The site on this protein-tyrosine-phosphatase from Gammaproteobacteria posed a problem of mixed chemistry. An acidic loop lay beside a helical surface bearing both positive and negative charges, with a phenylalanine, a proline and two leucines among them. A binder had to cover that surface while compensating for the water it displaced from the charged groups.

The target sequence was: MNYKEINSILFVCMGNICRSPSAEAVFRHKVKEKGISLIIDSAGTTGSHAREKPDHRAQKIGTERGYSFDKIKARKVIVEDFTKFDLVLAMDEHNVKELKKLAPEHLHEKIQLFLEYADNFEEREVPDPYYGGARGFKLVLDLVEDASDGLLKKLA

The starting design was a 66-residue helical minibinder: QFSEESAILLRQTEYLLRKYRELPIAGELLAAYERLRATGSDADFDALYEVWREAIERGREAERRQ

Modelled complex:
């Protein structure tokens, strides 16, 4: 992959209310700190939460760390996303499978697990915190922070 | 039995102990890891979590200097 040609990144989880909005908020904050200009968005493999704001627990814990969830609203991934975005970062393998059902085969190489960029974690998947407590949301942020830093190293 | 969150934290701490074993914080990290492994308690989770986050920051600082 030629990271110099990446100008747009889409973060994807199932519902687009917990994990992928957190990844979007964290990554947008970090690229702004570095003065990097990128198109950043998030979406879900399902439309079950379409137009909802991010989960309030994700927002609470994320804003305590200084991240903004402003203007993030859940939406379903559409086929045009695979042309519009240079890199599509899934939270888990189930997301990858659902994305590959939608994406044309020649664009499948755009789809990667986000945690492949993590330096301080061996986890390959971001766990879904929806049915857990505050600790799950904190761990999601730790994972997406580390993967964001790892990805930024490649973009620089 | 550990919660999902505790199991993740313990596994990731094992990884950091291998990756950053030469950092001064490694001793404190190991001690907090062993306490959570022994007890599974919420208090020991919180203690390990704080040391674990500090260890990641110290590791990133060390890598930037090299």
């Amino acid at each position: 992959m030629n990271y110099k040609e990446i100008n747009s990144i889409l973060f994807v989880c199932m519902g687009n209310i917990c994990r992928s909005p957190s990844a979007e908020a964290v990554f947008r904050h970090k690229v702004k700190e570095k003065g990097i200009s990128l198109i950043i968005d998030s979406a879900g493999t399902t439309g079950s939460h379409a137009r909802e704001k991010p989960d309030h627990r994700a927002q609470k814990i994320g804003t305590e760390r200084g991240y903004s969830f402003d203007k993030i609203k859940a939406r379903k991934v559409i086929v045009e996303d695979f042309t519009k975005f240079d890199l599509v970062l899934a939270m888990d393998e189930h997301n990858v499978k659902e994305l590959k059902k939608l994406a044309p085969e020649h664009l499948h190489e755009k789809i990667q697990l986000f945690l492949e960029y993590a330096d301080n974690f061996e986890e390959r998947e971001v766990p879904d915190p929806y049915y857990g407590g505050a600790r799950g949301f904190k761990l999601v942020l730790d994972l997406v922070e580390d993967a964001s830093d790892g990805l930024l190293k490649k973009l620089a | 039995q550990f919660s999902e969150e505790s199991a993740i934290l313990l596994r990731q701490t094992e990884y950091l102990l291998r990756k950053y074993r030469e950092l001064p914080i490694a001793g404190e990290l190991l001690a907090a890891y062993e306490r959570l492994r022994a007890t599974g308690s919420d208090a020991d989770f919180d203690a390990l979590y704080e040391v674990w986050r500090e260890a990641i920051e110290r590791g990133r600082e060390a890598e930037r200097r090299q």

Every structure and every effect on binding described here was computed, and none was measured.

In the starting model, binder helix 1 ran along the target loop from D119 to P127. Binder helix 3 faced target R135 and the acidic stretch from D142 to D149. Each round changed the best design so far, called the reference, beginning with this one.

Round 1 tried R11K/Y20W, and the predicted effect was neutral. Binder R11 had formed a salt bridge with target E123, which the shorter lysine hardly reached. In the binder's loop, tryptophan lay against target N120 where tyrosine had made a hydrogen bond. Neither polar contact seemed essential, though a loss and a gain could have cancelled. The reference stayed.

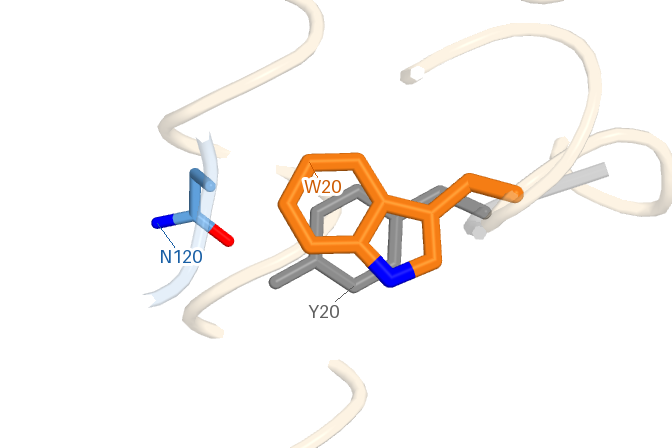
Binder change Y20W beside target N120, with the old side chain in gray, the new one in orange and the target in blue. These views use one predicted model apiece and draw its polar contacts as dashes; the text goes by what most predictions agree on, which may be fewer bonds.

Round 2, Q12K/I56Q, had a strongly negative predicted effect. Binder Q12 had touched target F121 and E123 and hydrogen-bonded to the backbone of E122, while binder I56 had rested on target N120 and F121. The variant could not be placed reliably and was dropped. Adding a charge and an amide around the target's aromatic ring may have been costly, but the two changes were not separated.

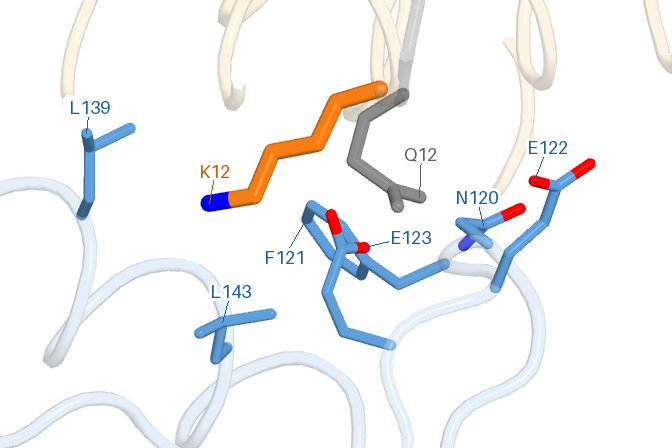
Binder change Q12K with target N120 through E123, L139 and L143.

In round 3, E4D made no real difference to the prediction. Binder E4, early in helix 1, had only grazed target P127, and aspartate made no consistent contact. Binder Q12 also lost its packing against target E123. Both contacts appeared dispensable, and the change was not kept.

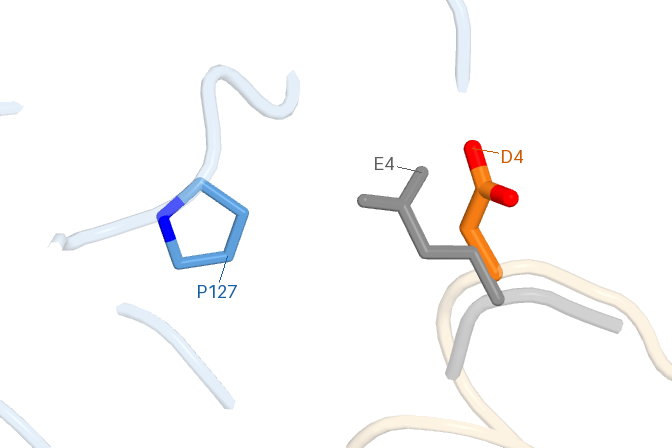
Binder change E4D near target P127.

Round 4 tested D46E in helix 3, with a neutral predicted effect. Either acid formed a salt bridge with target R135, whose flexible side chain presumably accommodated the extra methylene. The reference retained aspartate.

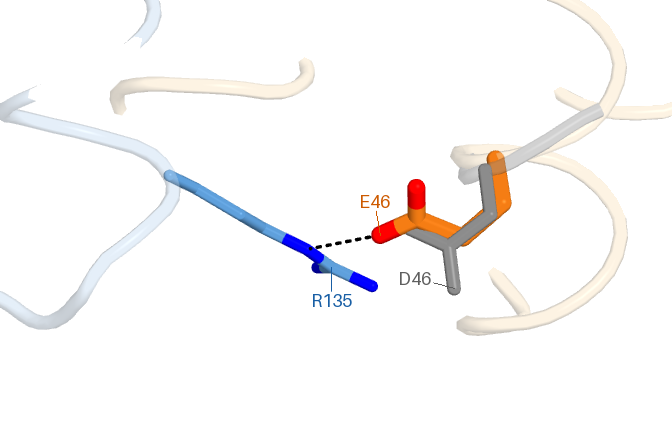
Binder change D46E with target R135.

For D42N/F45L in round 5, the predicted effect was negative. Both original helix 3 residues had leaned on target R135, with binder D42 adding a salt bridge. The variant gave no dependable binding geometry and was discarded. It had removed a negative charge and an aromatic face, both good partners for arginine, so either loss could have mattered.

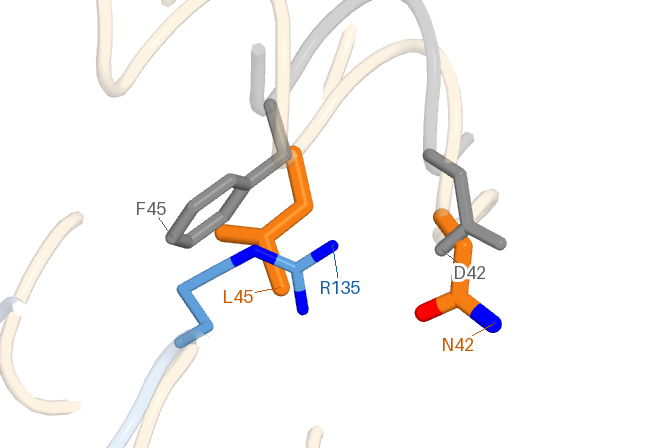
Binder changes D42N/F45L around target R135.

Round 6 made D42S alone, and the predicted effect was negligible. Serine replaced the salt bridge to target R135 with hydrogen bonds, including one involving backbone. The change was not adopted, but it suggested that binder position 42 did not need a charge. That cast some suspicion on F45L in the previous round, without clearing asparagine.

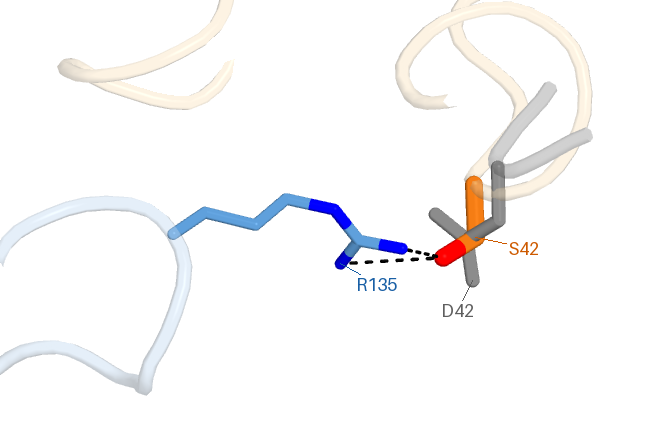
Binder change D42S beside target R135.

D42E, in round 7, also came out neutral in the prediction. Glutamate preserved both the packing and the salt bridge with target R135, so side-chain length seemed to matter little here. The reference was unchanged.

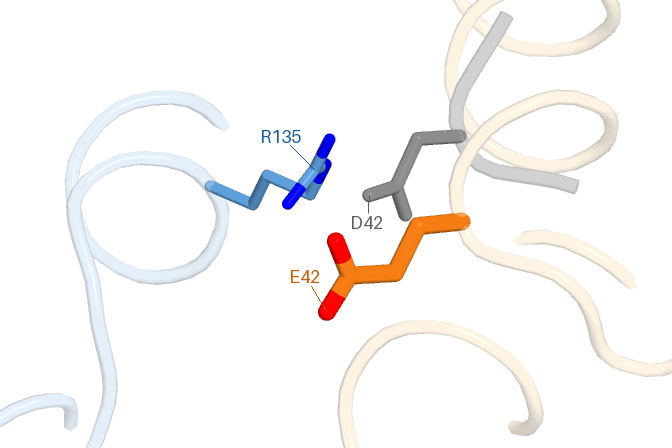
Binder change D42E beside target R135.

Round 8 combined Y15Q/R53N, and the predicted effect was strongly negative. Binder Y15 had covered target N120, F121 and E122 and hydrogen-bonded to the backbone of D119. Binder R53 had paired with target D142 and E145, despite the like charge of target R65 nearby. No trustworthy complex emerged, plausibly because helices 1 and 3 each lost an anchor, and the pair was rejected.

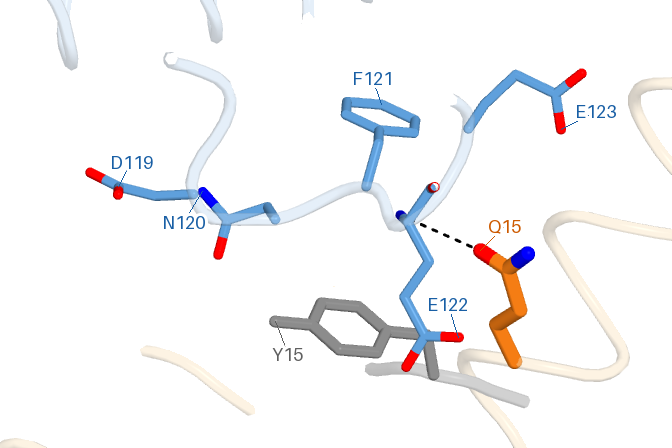
Binder change Y15Q against target D119 through E123.

Round 9 brought K19I/F45I and a large negative predicted effect. Binder K19 had hydrogen-bonded to target N120 and the D119 backbone, which an isoleucine side chain cannot do. Binder F45 had offered target R135 a flat ring, which isoleucine lacks. The variant's placement was uncertain, so either explanation remained possible, and both original residues stayed.

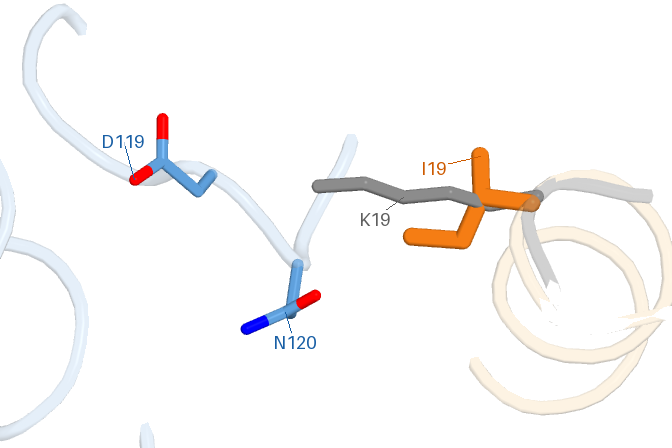
Binder change K19I near target D119 and N120, with the variant superimposed on the earlier design's pose.

With F45H/R53M in round 10, the predicted effect was negative. Methionine could not reproduce binder R53's salt bridges to target D142 and E145, and histidine put a smaller, more polar ring where binder F45 had met target R135. The model settled on no convincing arrangement, leaving the blame undivided, and the variant was set aside.

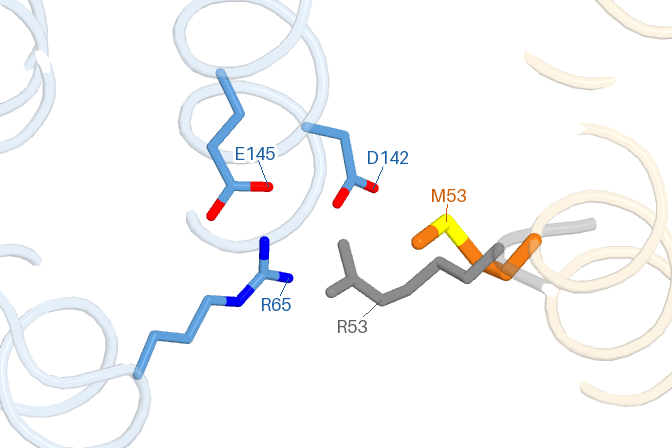
Binder change R53M with target R65, D142 and E145.

Round 11, E4D/R18Y, also had a negative predicted effect. Binder R18 in helix 1 had formed a salt bridge with target E122, while the variant's contacts could not be assigned reliably. Since E4D alone had been neutral, losing that charge pair was the likelier cause. The starting design remained the reference.

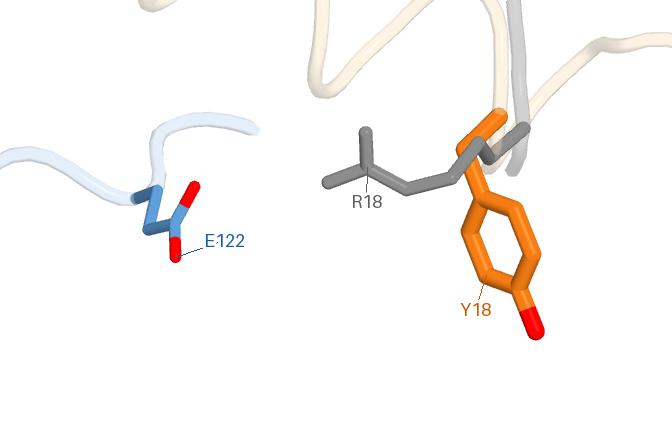
Binder change R18Y beside target E122.

Round 12 tried Q12M, and the predicted effect was positive. Glutamine had engaged target F121, E123 and the E122 backbone, whereas methionine reached target L139 and L143. A flexible nonpolar side chain suits a pair of leucines, and covering them probably outweighed the lost hydrogen bond. This variant became the reference.

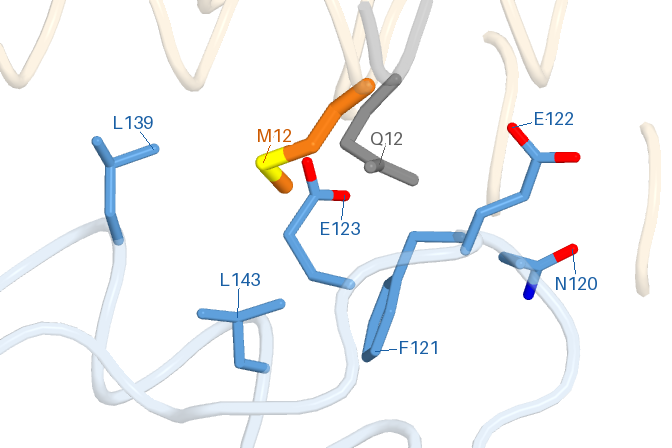
Binder change Q12M with target N120 through E123, L139 and L143.

In round 13, I8L/Y15F had a positive predicted effect. Binder I8 had by then been touching target P127 and L139, and leucine kept both while adding E123. Binder F15 still covered target N120, F121 and E122, without the hydrogen bond to the D119 backbone. Leucine may have fitted better, or shedding the hydroxyl may have eased burial of the ring. Neither was tested alone, and both were carried forward.

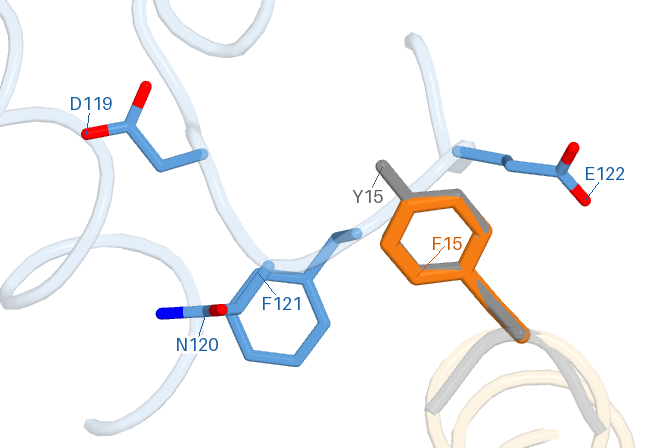
Binder change Y15F against target D119 through E122.

The predicted effect of A7R in round 14 was neutral. Neither alanine nor arginine at this helix 1 position made a lasting contact with the target, so the added charge apparently found no partner. The reference kept alanine.

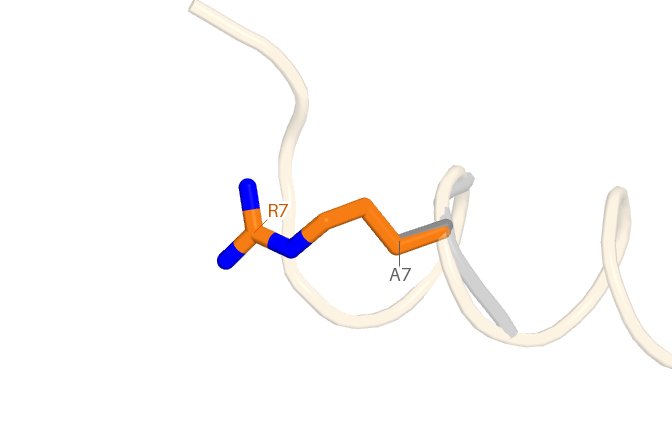
Binder change A7R, with no target residue close enough to be drawn.

Round 15 tested F15R, with a negative predicted effect. Arginine maintained contact with target N120, F121 and E122, regained the hydrogen bond to the D119 backbone and added a salt bridge to E122. Those contacts did not explain the decline. Perhaps desolvating and ordering arginine cost more than its bonds returned. Phenylalanine stayed.

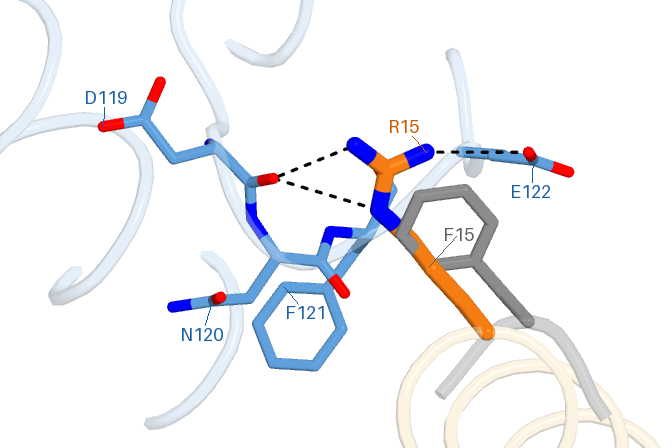
Binder change F15R with target D119 through E122.

For L8E/I56V in round 16, the predicted effect was strongly negative. Glutamate only skimmed target E123, P127 and L139, where leucine had packed, and the shorter valine scarcely reached target N120. Binder E5 also lost contact with target G136, and binder K19 lost its hydrogen bond to target N120. Repulsion from target E123 and reduced nonpolar contact could both have loosened the interface. Neither change was kept.

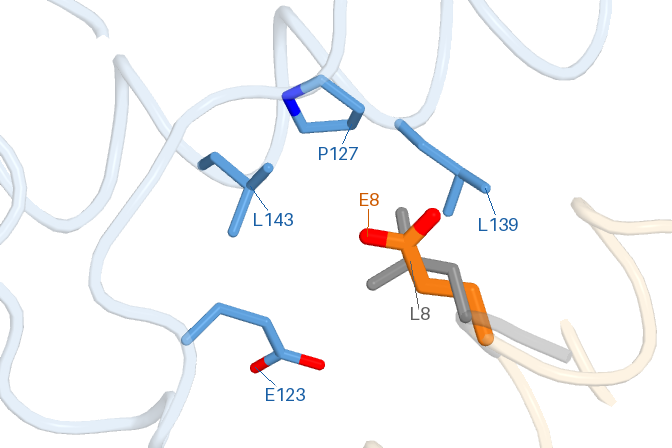
Binder change L8E among target E123, P127, L139 and L143.

Round 17 made L16A/T39S, and the predicted effect was positive. Alanine gave up binder L16's contact with target N120, and binder position 39, in helix 2, had no stable target contact before or after. Binder R60 also lost its salt bridge to target D149. The contacts offered no explanation for the gain, but the pair entered the reference.

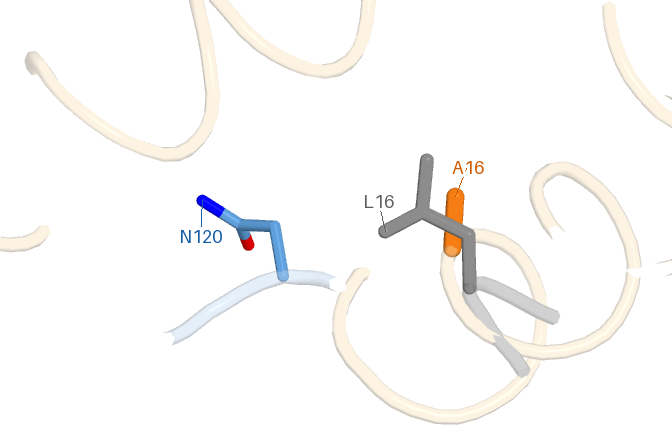
Binder change L16A near target N120.

Round 18 applied F15R to this new reference, with a strongly negative predicted effect. Arginine touched target F121 and E122 and formed a salt bridge with the latter, but this time made no bond to target D119. Binder positions 15 and 56 both lost their packing on target N120. Again a charge pair seemed a poor substitute for the ring, and the change was rejected.

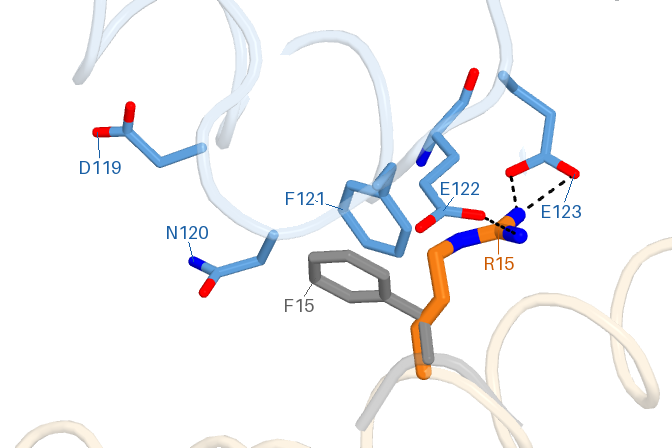
Binder change F15R with target D119 through E123.

The best design was the round 17 reference, carrying I8L/Q12M/Y15F/L16A/T39S. Relative to the start, the predicted effect was strongly positive, and the interface was modelled with confidence.

Its sequence was: QFSEESALLLRMTEFALRKYRELPIAGELLAAYERLRASGSDADFDALYEVWREAIERGREAERRQ

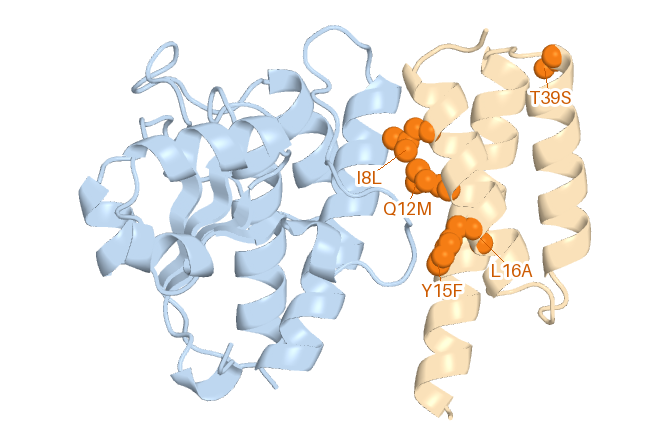
The whole final complex, with the target in pale blue, the binder in pale orange and the side chains that differ from the start as orange spheres.

Overall, the predictions favored a nonpolar face on binder helix 1, bordered by polar contacts. In the final model, binder L8 met target E123 and L139, binder M12 lay against target F121 and L139, and binder F15 spread its ring over target N120 through E122. Of these gains, only methionine's was isolated. At the border, the predictions supported keeping binder R18 opposite target E122 and a hydrogen-bond donor at binder position 19, while alanine sufficed at position 16.

On helix 3, they favored retaining aromatic F45 against target R135, positive R53 against target D142 and E145, and nonpolar I56 against target N120, although all that evidence came from paired changes. Binder E5, Y49, W52 and R60 also contacted the target but were never varied. Binder position 42 accepted serine or either acid, and position 46 accepted either acid. The predictions disfavored arginine at binder position 15, even with an added salt bridge, and, less certainly, glutamate at position 8 or lysine at position 12.